The target is the DNA end protector protein (T4 gp02-like), or possibly one domain of it: MDSLKLVKNLIKTKSVEKGQILKPGNLVIFKYNPKDTSVKYDRTPLCLVLRKSKSYTLGINFHWCPIPMRKMLLNAIFRLNKKNIKENKPLDIDWYRIKPMLKKFGFFPIIRLYINSRIYRRAVKIPNENMKQIIETKTETFIGVSAEALYKKALRDSKVSSKSKK

The starting binder is a 119-residue nanobody: EVQLVESGGGLVQPGGSLRLSCAASGRTISTYSMGWFRQAPGQEREFVALIYSSGGYTDYSDSAKGRFTISRDNAKNTVYLQMNSLKPEDTGVYFCAALYGGGGEALYWGQGTQVTVSS

In silico complex, binder last:
Amino acid sequence: MDSLKLVKNLIKTKSVEKGQILKPGNLVIFKYNPKDTSVKYDRTPLCLVLRKSKSYTLGINFHWCPIPMRKMLLNAIFRLNKKNIKENKPLDIDWYRIKPMLKKFGFFPIIRLYINSRIYRRAVKIPNENMKQIIETKTETFIGVSAEALYKKALRDSKVSSKSKK
Amino acid sequence: EVQLVESGGGLVQPGGSLRLSCAASGRTISTYSMGWFRQAPGQEREFVALIYSSGGYTDYSDSAKGRFTISRDNAKNTVYLQMNSLKPEDTGVYFCAALYGGGGEALYWGQGTQVTVSS
């Protein structure tokens, strides 16, 4: 199935109340509307949840990474989660184990805090079997910046922000 | 890296006021959305207030609206939380956080400052 069609079908048929699926280790697509329209943001985060609290959700929004970096990051997370992937269980997403990997990739602003009241009521969880296909799909809807400009800057800054470059 | 140090906590009577400060070092905070969070004993850390990197916008939890004001002074690299009409349920450790909405570093936390509201 075409990747964009797969995403649209999941949204159409598998959307549920967000509280059921905004949990650590789930990859979720949701709609988000920040109060401040002058910031650059993504209207449809593709978010691997790291922590869920009553008032906020912390996660990795893969849309802030160029696709090659998304692939490297997800592959690294999958290596830490071989058993969970095979058993279709939530990914083991411990901040202390992920933080060093993020620094290695230039540590872009992919760690996002979402105010729960600003997340639309319904969202969709991406099945483990579809994660690799979907993170490689261009599903971002940025406001305030083009995806092309953002990715060009991200690739440039990862080289410049390298510790060996300093 | 960004280092955040909170101050201004203390003991105050119900109805009183406190002003918390969060001094940042390592990087200027002008490009960060900055937040205040609090944690009462036995409770998880909860959102209190956010000031966006663009400057003009703020957001508050329901319990903080109308009583608390977040502000920033980029020249001093400092964020403030003015807390008025304090209630016993505001008691907890208050943490400053640097949150990024456009590029740069991920979430950073301070060590926290204790606020106690009791008669």
């Amino acid at each position: 199935m075409d990747s964009l069609k797969l995403v649209k079908n999941l949204i159409k048929t598998k959307s549920v109340e967000k509280g059921q699926i905004l949990k650590p280790g789930n990859l979720v697509i949701f709609k988000y509307n920040p109060k401040d329209t002058s910031v650059k943001y993504d209207r449809t985060p593709l978010c691997l949840v790291l922590r869920k609290s009553k008032s906020y959700t912390l996660g990795i929004n893969f849309h802030w990474c160029p696709i090659p970096m998304r692939k490297m990051l997800l592959n690294a997370i999958f290596r830490l989660n071989k058993k969970n992937i095979k058993e279709n269980k939530p990914l083991d997403i411990d901040w202390y184990r992920i933080k060093p990997m993020l620094k290695k990739f230039g540590f872009f602003p992919i760690i996002r805090l979402y105010i729960n009241s600003r997340i639309y009521r319904r969202a969709v969880k991406i099945p483990n079997e579809n994660m690799k296909q979907i993170i490689e799909t261009k599903t971002e809807t940025f406001i305030g910046v083009s995806a092309e400009a953002l990715y060009k800057k991200a690739l440039r800054d990862s080289k410049v922000s390298s510790k060996s470059k300093k | 890296e960004v280092q955040l140090v909170e101050s201004g906590g203390g003991l105050v009577q119900p109805g009183g006021s406190l002003r918390l400060s969060c001094a940042a070092s390592g990087r200027t905070i002008s490009t960060y959305s900055m937040g205040w969070f609090r944690q009462a004993p036995g409770q998880e850390r909860e959102f209190v207030a956010l000031i966006y990197s663009s400057g003009g916008y703020t957001d508050y939890s329901d319990s903080a609206k109308g009583r608390f004001t977040i502000s920033r002074d980029n020249a001093k690299n400092t964020v403030y939380l003015q807390m008025n009409s304090l209630k016993p349920e505001d008691t907890g450790v208050y943490f400053c956080a640097a949150l990024y909405g456009g590029g740069g570093e991920a979430l950073y936390w301070g060590q926290g400052t204790q606020v106690t509201v009791s008669s």

The site of interest on the target includes a largely polar loop from P34 to K40, a stretch from R51 to L58, and a mix of hydrophobic and basic side chains between F108 and R118. W64, W95 and residues D157 to V160 complete it. Numbering runs sequentially along each chain and follows no antibody scheme. All structures and effects on binding described here come from a model's predictions, not from experiments. Each candidate makes replacements in the baseline, the best nanobody so far. At first this is the starting design, which the model cannot place on the target with confidence.

The first candidate combines S53R in CDR2 with G104D in CDR3 and comes out about level in the prediction. Binder D104 only grazes target R112, L113 and Y114, while binder R53 sits near the like charge of target K153. Neither arrangement seems to offer much, and the baseline stays.

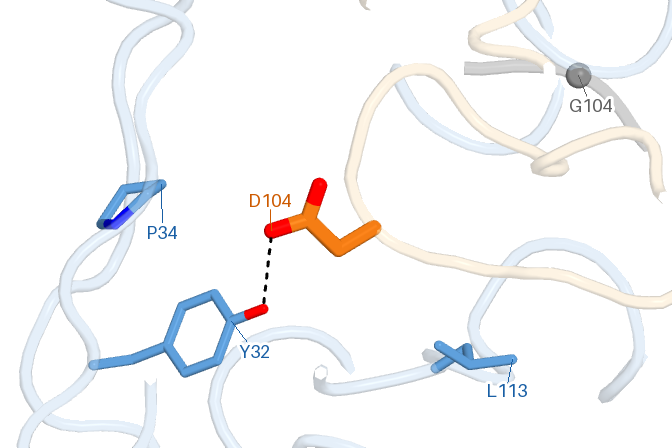
G104D near target Y32, P34 and L113, with the old side chain in gray, the new one in orange and target residues in blue. In every panel, a dashed line is a polar contact in that particular model; the text follows the consensus of the predictions, so the two can differ.

A106W, in CDR3, comes out behind the starting design. Tryptophan offers far more surface to bury than alanine, but neither version has a reliable pose, so no contact explains the loss.

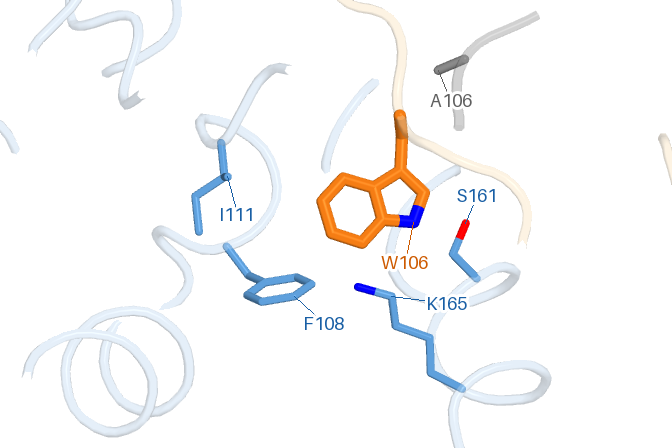
A106W with target F108, I111, S161 and K165, the old binder overlaid on the new pose.

With A106E at the same position, the prediction is essentially unchanged. The negative charge leaves the nanobody's placement as uncertain as before, and alanine stays.

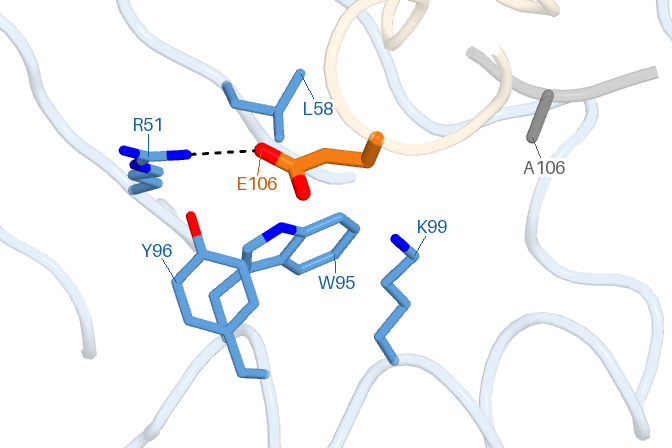
A106E with target R51, L58, W95, Y96 and K99.

Y52W enlarges an aromatic side chain in CDR2, and the candidate falls behind. The model settles on a pose with neither ring, which leaves the cause open.

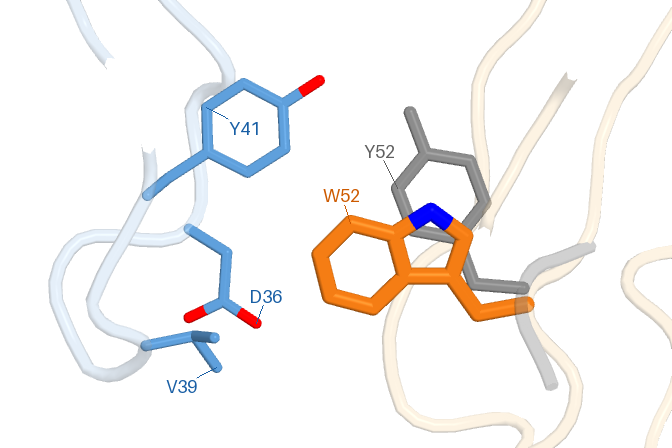
Y52W with target D36, V39 and Y41.

The CDR3 replacement G103P comes out far ahead in the prediction. The nanobody now has a defined pose, although the proline itself makes no consistent contact with the target. Glycine allows many backbone conformations and proline few, so the likely benefit is a loop held in a shape that suits the site. This candidate becomes the baseline.

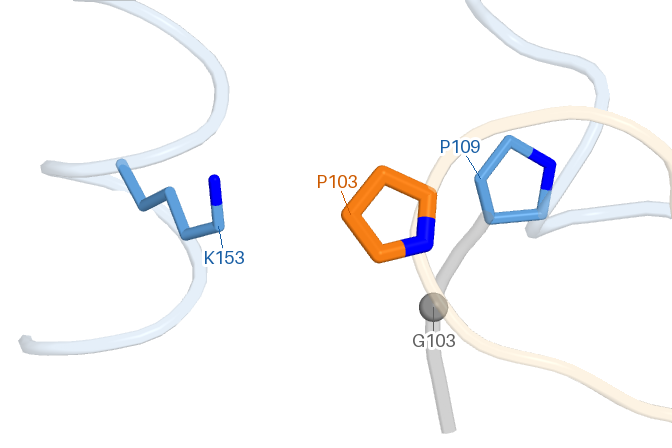
G103P with target P109 and K153.

Changing CDR2 with Y52S, S54H and Y57W puts the next candidate far behind. In the baseline, binder Y52 rests against target P34 and D36, binder Y57 also lies on D36, and binder S54 brushes target D36, S38 and V39. Removing one ring while enlarging its neighbors may spoil the fit to this loop. The pose becomes uncertain, and the blame cannot be assigned to any one replacement.

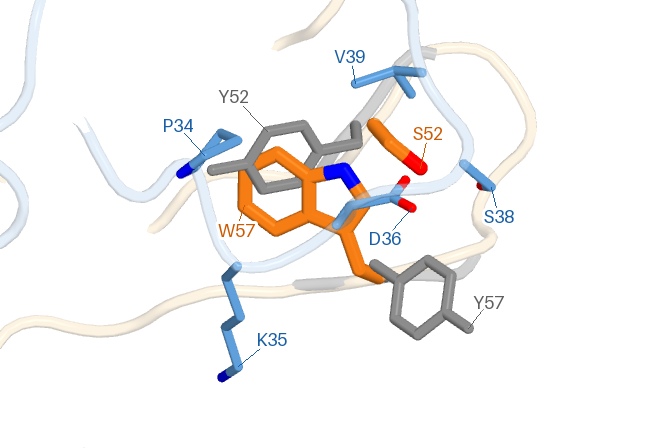
Y57W and Y52S overlaid on the baseline pose, with target P34, K35, D36, S38 and V39.

Y100R, in CDR3, comes out behind. The tyrosine lies against target R112, whereas the arginine hydrogen bonds to the backbone of target P109 and touches A154, D157 and S158. Elsewhere, binder R27 gains a hydrogen bond to the backbone of target K159, and binder E44 loses one to that of target K54. The new contacts apparently do not repay those given up.

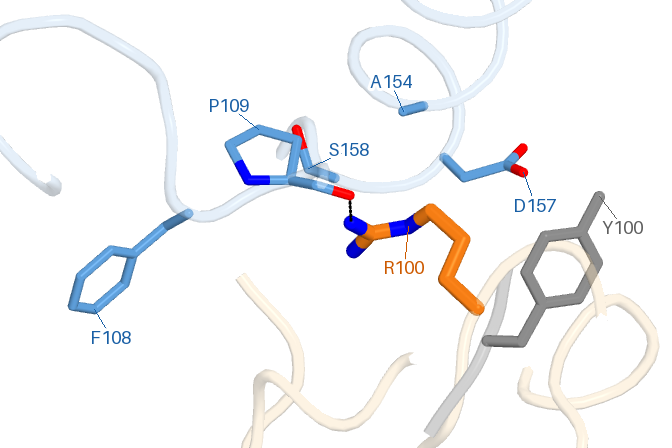
Y100R with target F108, P109, A154, D157 and S158.

On its own, Y52V leaves the design far behind in the prediction. Valine is hydrophobic but short, and probably cannot cover target P34 and D36 as the tyrosine ring does. This single CDR2 change is enough to lose the defined pose.

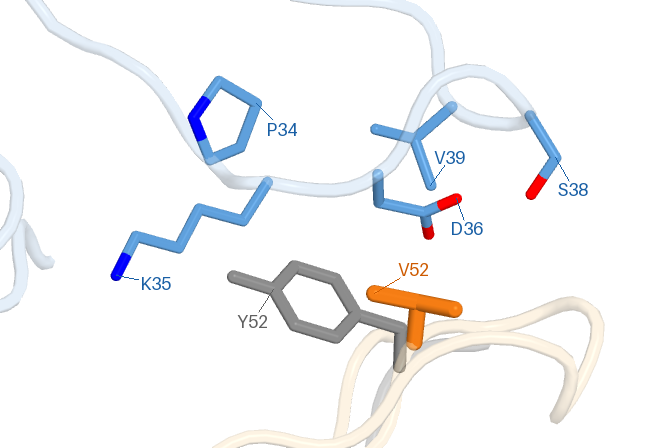
Y52V with target P34, K35, D36, S38 and V39.

The candidate carrying A106S trails the baseline. Binder A106 makes light contact with target F108, while serine finds no lasting partner and the pose shifts. A hydroxyl may suit that nonpolar neighbor less well, though so faint a contact is thin evidence.

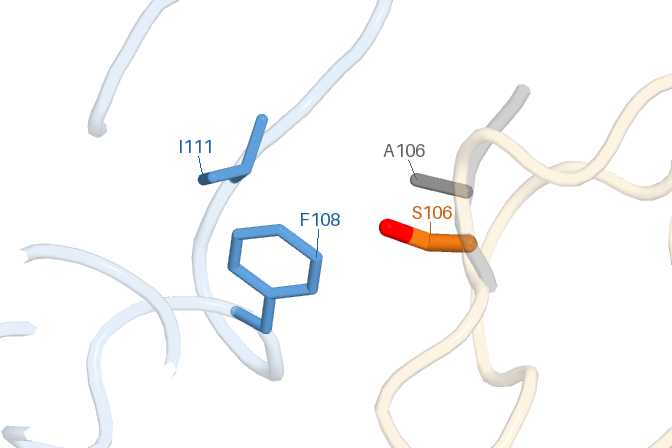
A106S with target F108 and I111.

S53M and D59N in CDR2, together with L107M in CDR3, come out far behind. In the baseline, binder D59 lies against target K35 and forms a salt bridge with target R118. Binder L107 meets target L58, and binder S53 skims target V39. The candidate has no dependable pose. Neutralizing the aspartate is a plausible cause, but either methionine could contribute.

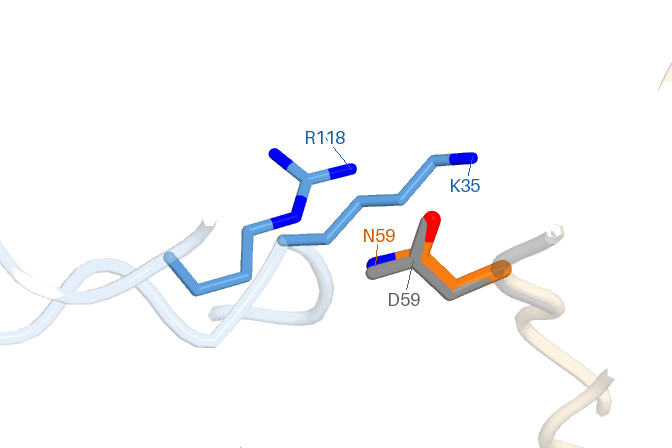
D59N overlaid on the baseline pose, with target K35 and R118.

Pairing Y100R with G102Y in CDR3 moves the design ahead in the prediction. Where glycine has no stable contact, binder Y102 lies against target W64 and R112. Binder R100 contacts target F108 and S158 and hydrogen bonds to the F108 backbone. The pose shifts, bringing binder Y32 against target V160 and binder D59 against target I115 and R118, while binder E44 loses its hydrogen bond to target K54.

Since Y100R alone falls behind, G102Y makes the difference here, perhaps by giving target R112 an aromatic partner again while also reaching W64. Both replacements join G103P in the baseline.

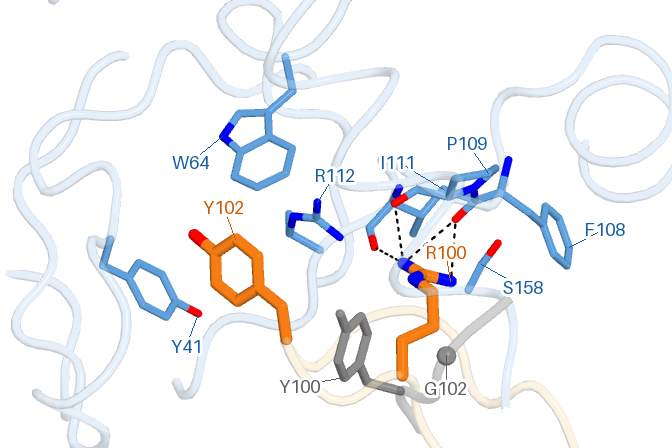
Y100R and G102Y with target W64, F108, R112, S158 and nearby residues.

Y57N in CDR2, with the reversal R100Y and E105I in CDR3, comes out behind. Binder N57 keeps contact with target K35 and hydrogen bonds to its backbone, but lacks the tyrosine's packing on target D36 and hydrogen bond to T37. Binder Y100 touches target P109 instead of F108 and S158. Binder I105 retains the glutamate's contacts with target W95, F108 and I111, without its salt bridge to K99. Binder R27 and Y32 also leave target V160. Any of these losses could matter.

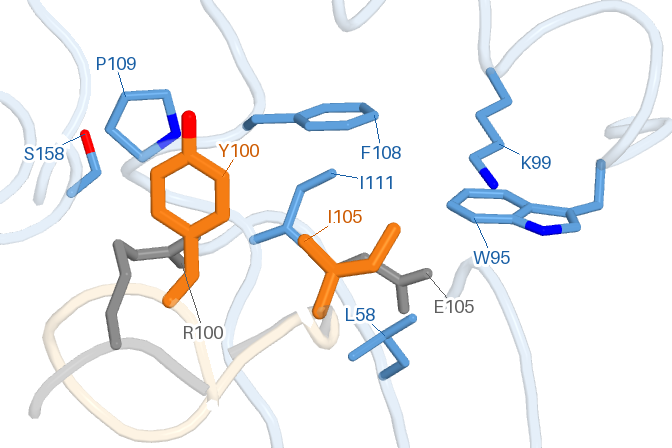
R100Y and E105I with target W95, K99, F108, P109, I111 and S158.

A candidate with Y57R, T58Q and G104E lands far behind. In the baseline, binder Y57 lies along target K35 to T37, the backbone of binder T58 hydrogen bonds to K35, and binder G104 lightly touches target L58, I111, R112 and L113. Arginine may be repelled by K35, or glutamate may crowd the mostly hydrophobic space around the glycine. The new pose is too uncertain to tell.

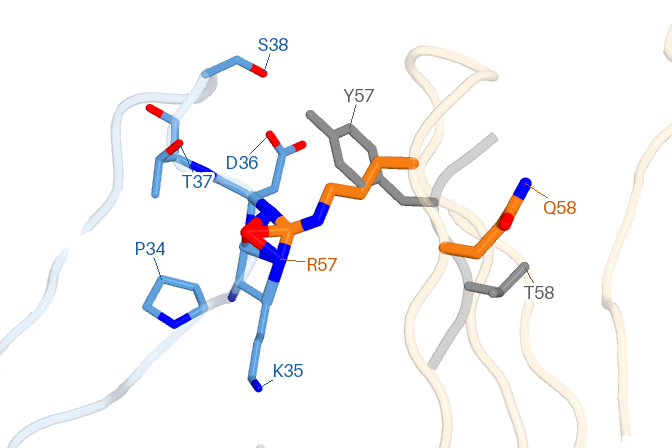
Y57R and T58Q with the target loop from P34 to S38.

Y102F and E105R together also come out far behind, and the model can no longer place the binder reliably. Phenylalanine keeps the ring that meets target W64 and R112 but drops the hydroxyl. Arginine reverses the charge that pairs with target K99. That reversal is chemically the more drastic change, although its effect is not isolated.

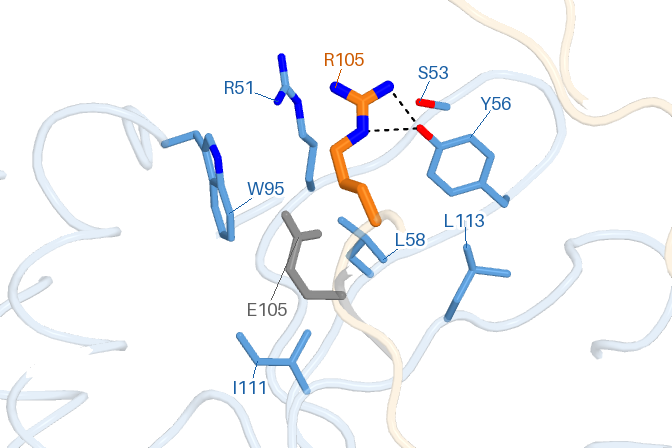
E105R with target R51, Y56, L58, W95, I111 and L113.

The prediction puts Y52W with Y102N far behind. Binder Y52 normally lies on target K35 and D36, where tryptophan may fit poorly, and asparagine lacks the broad face that binder Y102 presents to target W64 and R112. No trustworthy pose remains, and both changes may be responsible.

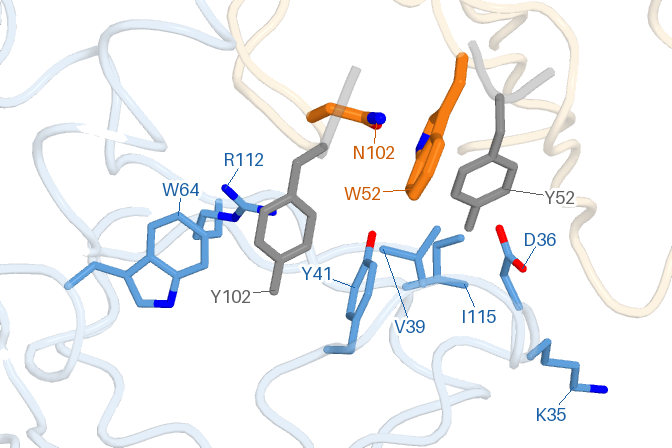
Y102N and Y52W with target K35, D36, V39, W64 and R112.

D59E in CDR2, combined with L99F and E105I in CDR3, comes out ahead. Binder E59 keeps the salt bridge to target R118 and the packing on I115 and R118. Longer than aspartate, it also reaches target K35 and hydrogen bonds to its backbone. Binder F99 just brushes target L113, where leucine has no regular contact. Binder I105 sits against target W95, F108 and I111, giving up the salt bridge to K99.

Elsewhere, binder R100 takes over contact with target V160 from binder R27 and Y32, and binder Y52 leaves target K35. The reach of E59 and the hydrophobic match of I105 are plausible gains, but E105I also appears in a candidate that falls behind, and no replacement can take sole credit. All three enter the baseline.

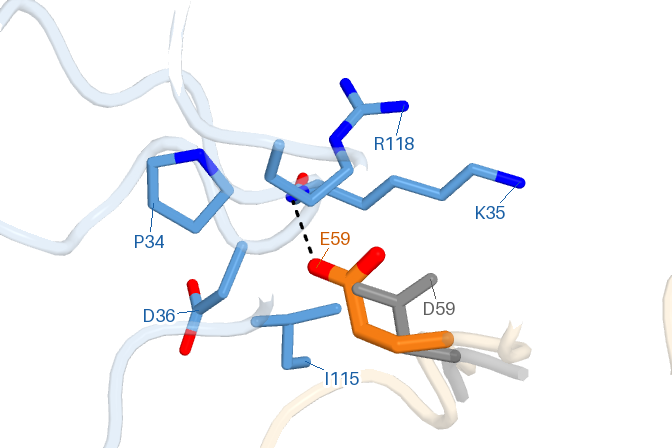
D59E with target P34, K35, D36, I115 and R118.

F99P and Y102W, both in CDR3, send the design far behind in the prediction. Proline removes the ring near target L113 and may distort the base of the loop. Tryptophan may be too large for the place binder Y102 occupies against target V39, W64 and R112. With the pose now unresolved, both explanations are tentative, and neither replacement is kept.

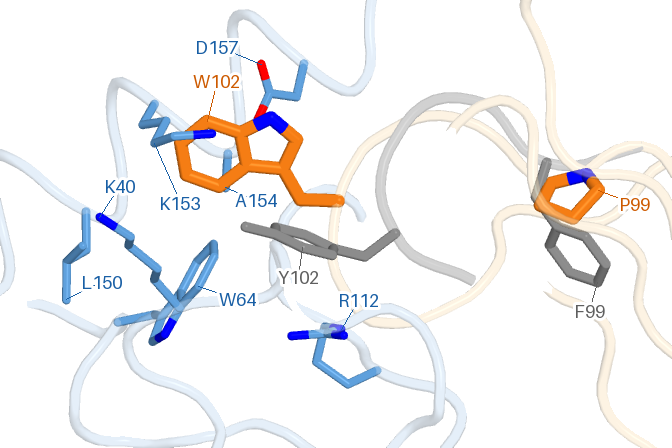
Y102W and F99P overlaid on the baseline pose, with target K40, W64, R112, K153 and D157.

The best design overall carries D59E, L99F, Y100R, G102Y, G103P and E105I. It comes out far ahead of the start, with a confidently predicted interface.

Its sequence is: EVQLVESGGGLVQPGGSLRLSCAASGRTISTYSMGWFRQAPGQEREFVALIYSSGGYTEYSDSAKGRFTISRDNAKNTVYLQMNSLKPEDTGVYFCAAFRGYPGIALYWGQGTQVTVSS

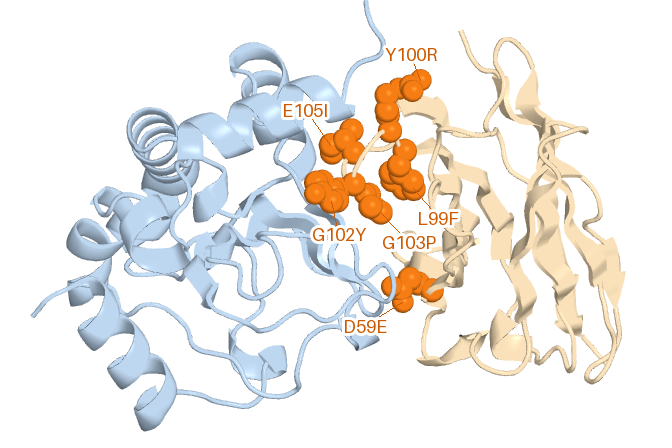
The whole final complex, with the target in pale blue, the binder in pale orange and side chains that differ from the start as orange spheres.

Against this target, the predictions favor proline at binder position 103, the one replacement that gives a large gain alone. It probably shapes CDR3, and in the final model its backbone hydrogen bonds to that of target L113. Around it, they favor tyrosine at 102 against target V39, W64 and R112, and a side chain at 105 that can cover target W95, F108 and I111, as isoleucine does. Arginine at 100 reaches target D157, S158 and V160, but has support only alongside Y102.

In CDR2, the favored pattern is tyrosine at 52 and 57 along target K35 and D36, serine at 54 to hydrogen bond with D36, and an acidic residue at 59 to pair with target R118. The unchanged framework also carries part of the modelled interface. Binder F37 lies on target Y56 and L113, and binder F47 on target S55, Y56 and I115. Binder E44 forms a salt bridge with target R51, and binder E46 hydrogen bonds along target S53 to S55.

The predictions argue most directly against valine or tryptophan at binder position 52 and serine or tryptophan at 106. Replacing Y57 or Y102, neutralizing position 59, and placing proline at 99 or arginine at 105 also look unfavorable, though that evidence comes only from combined replacements.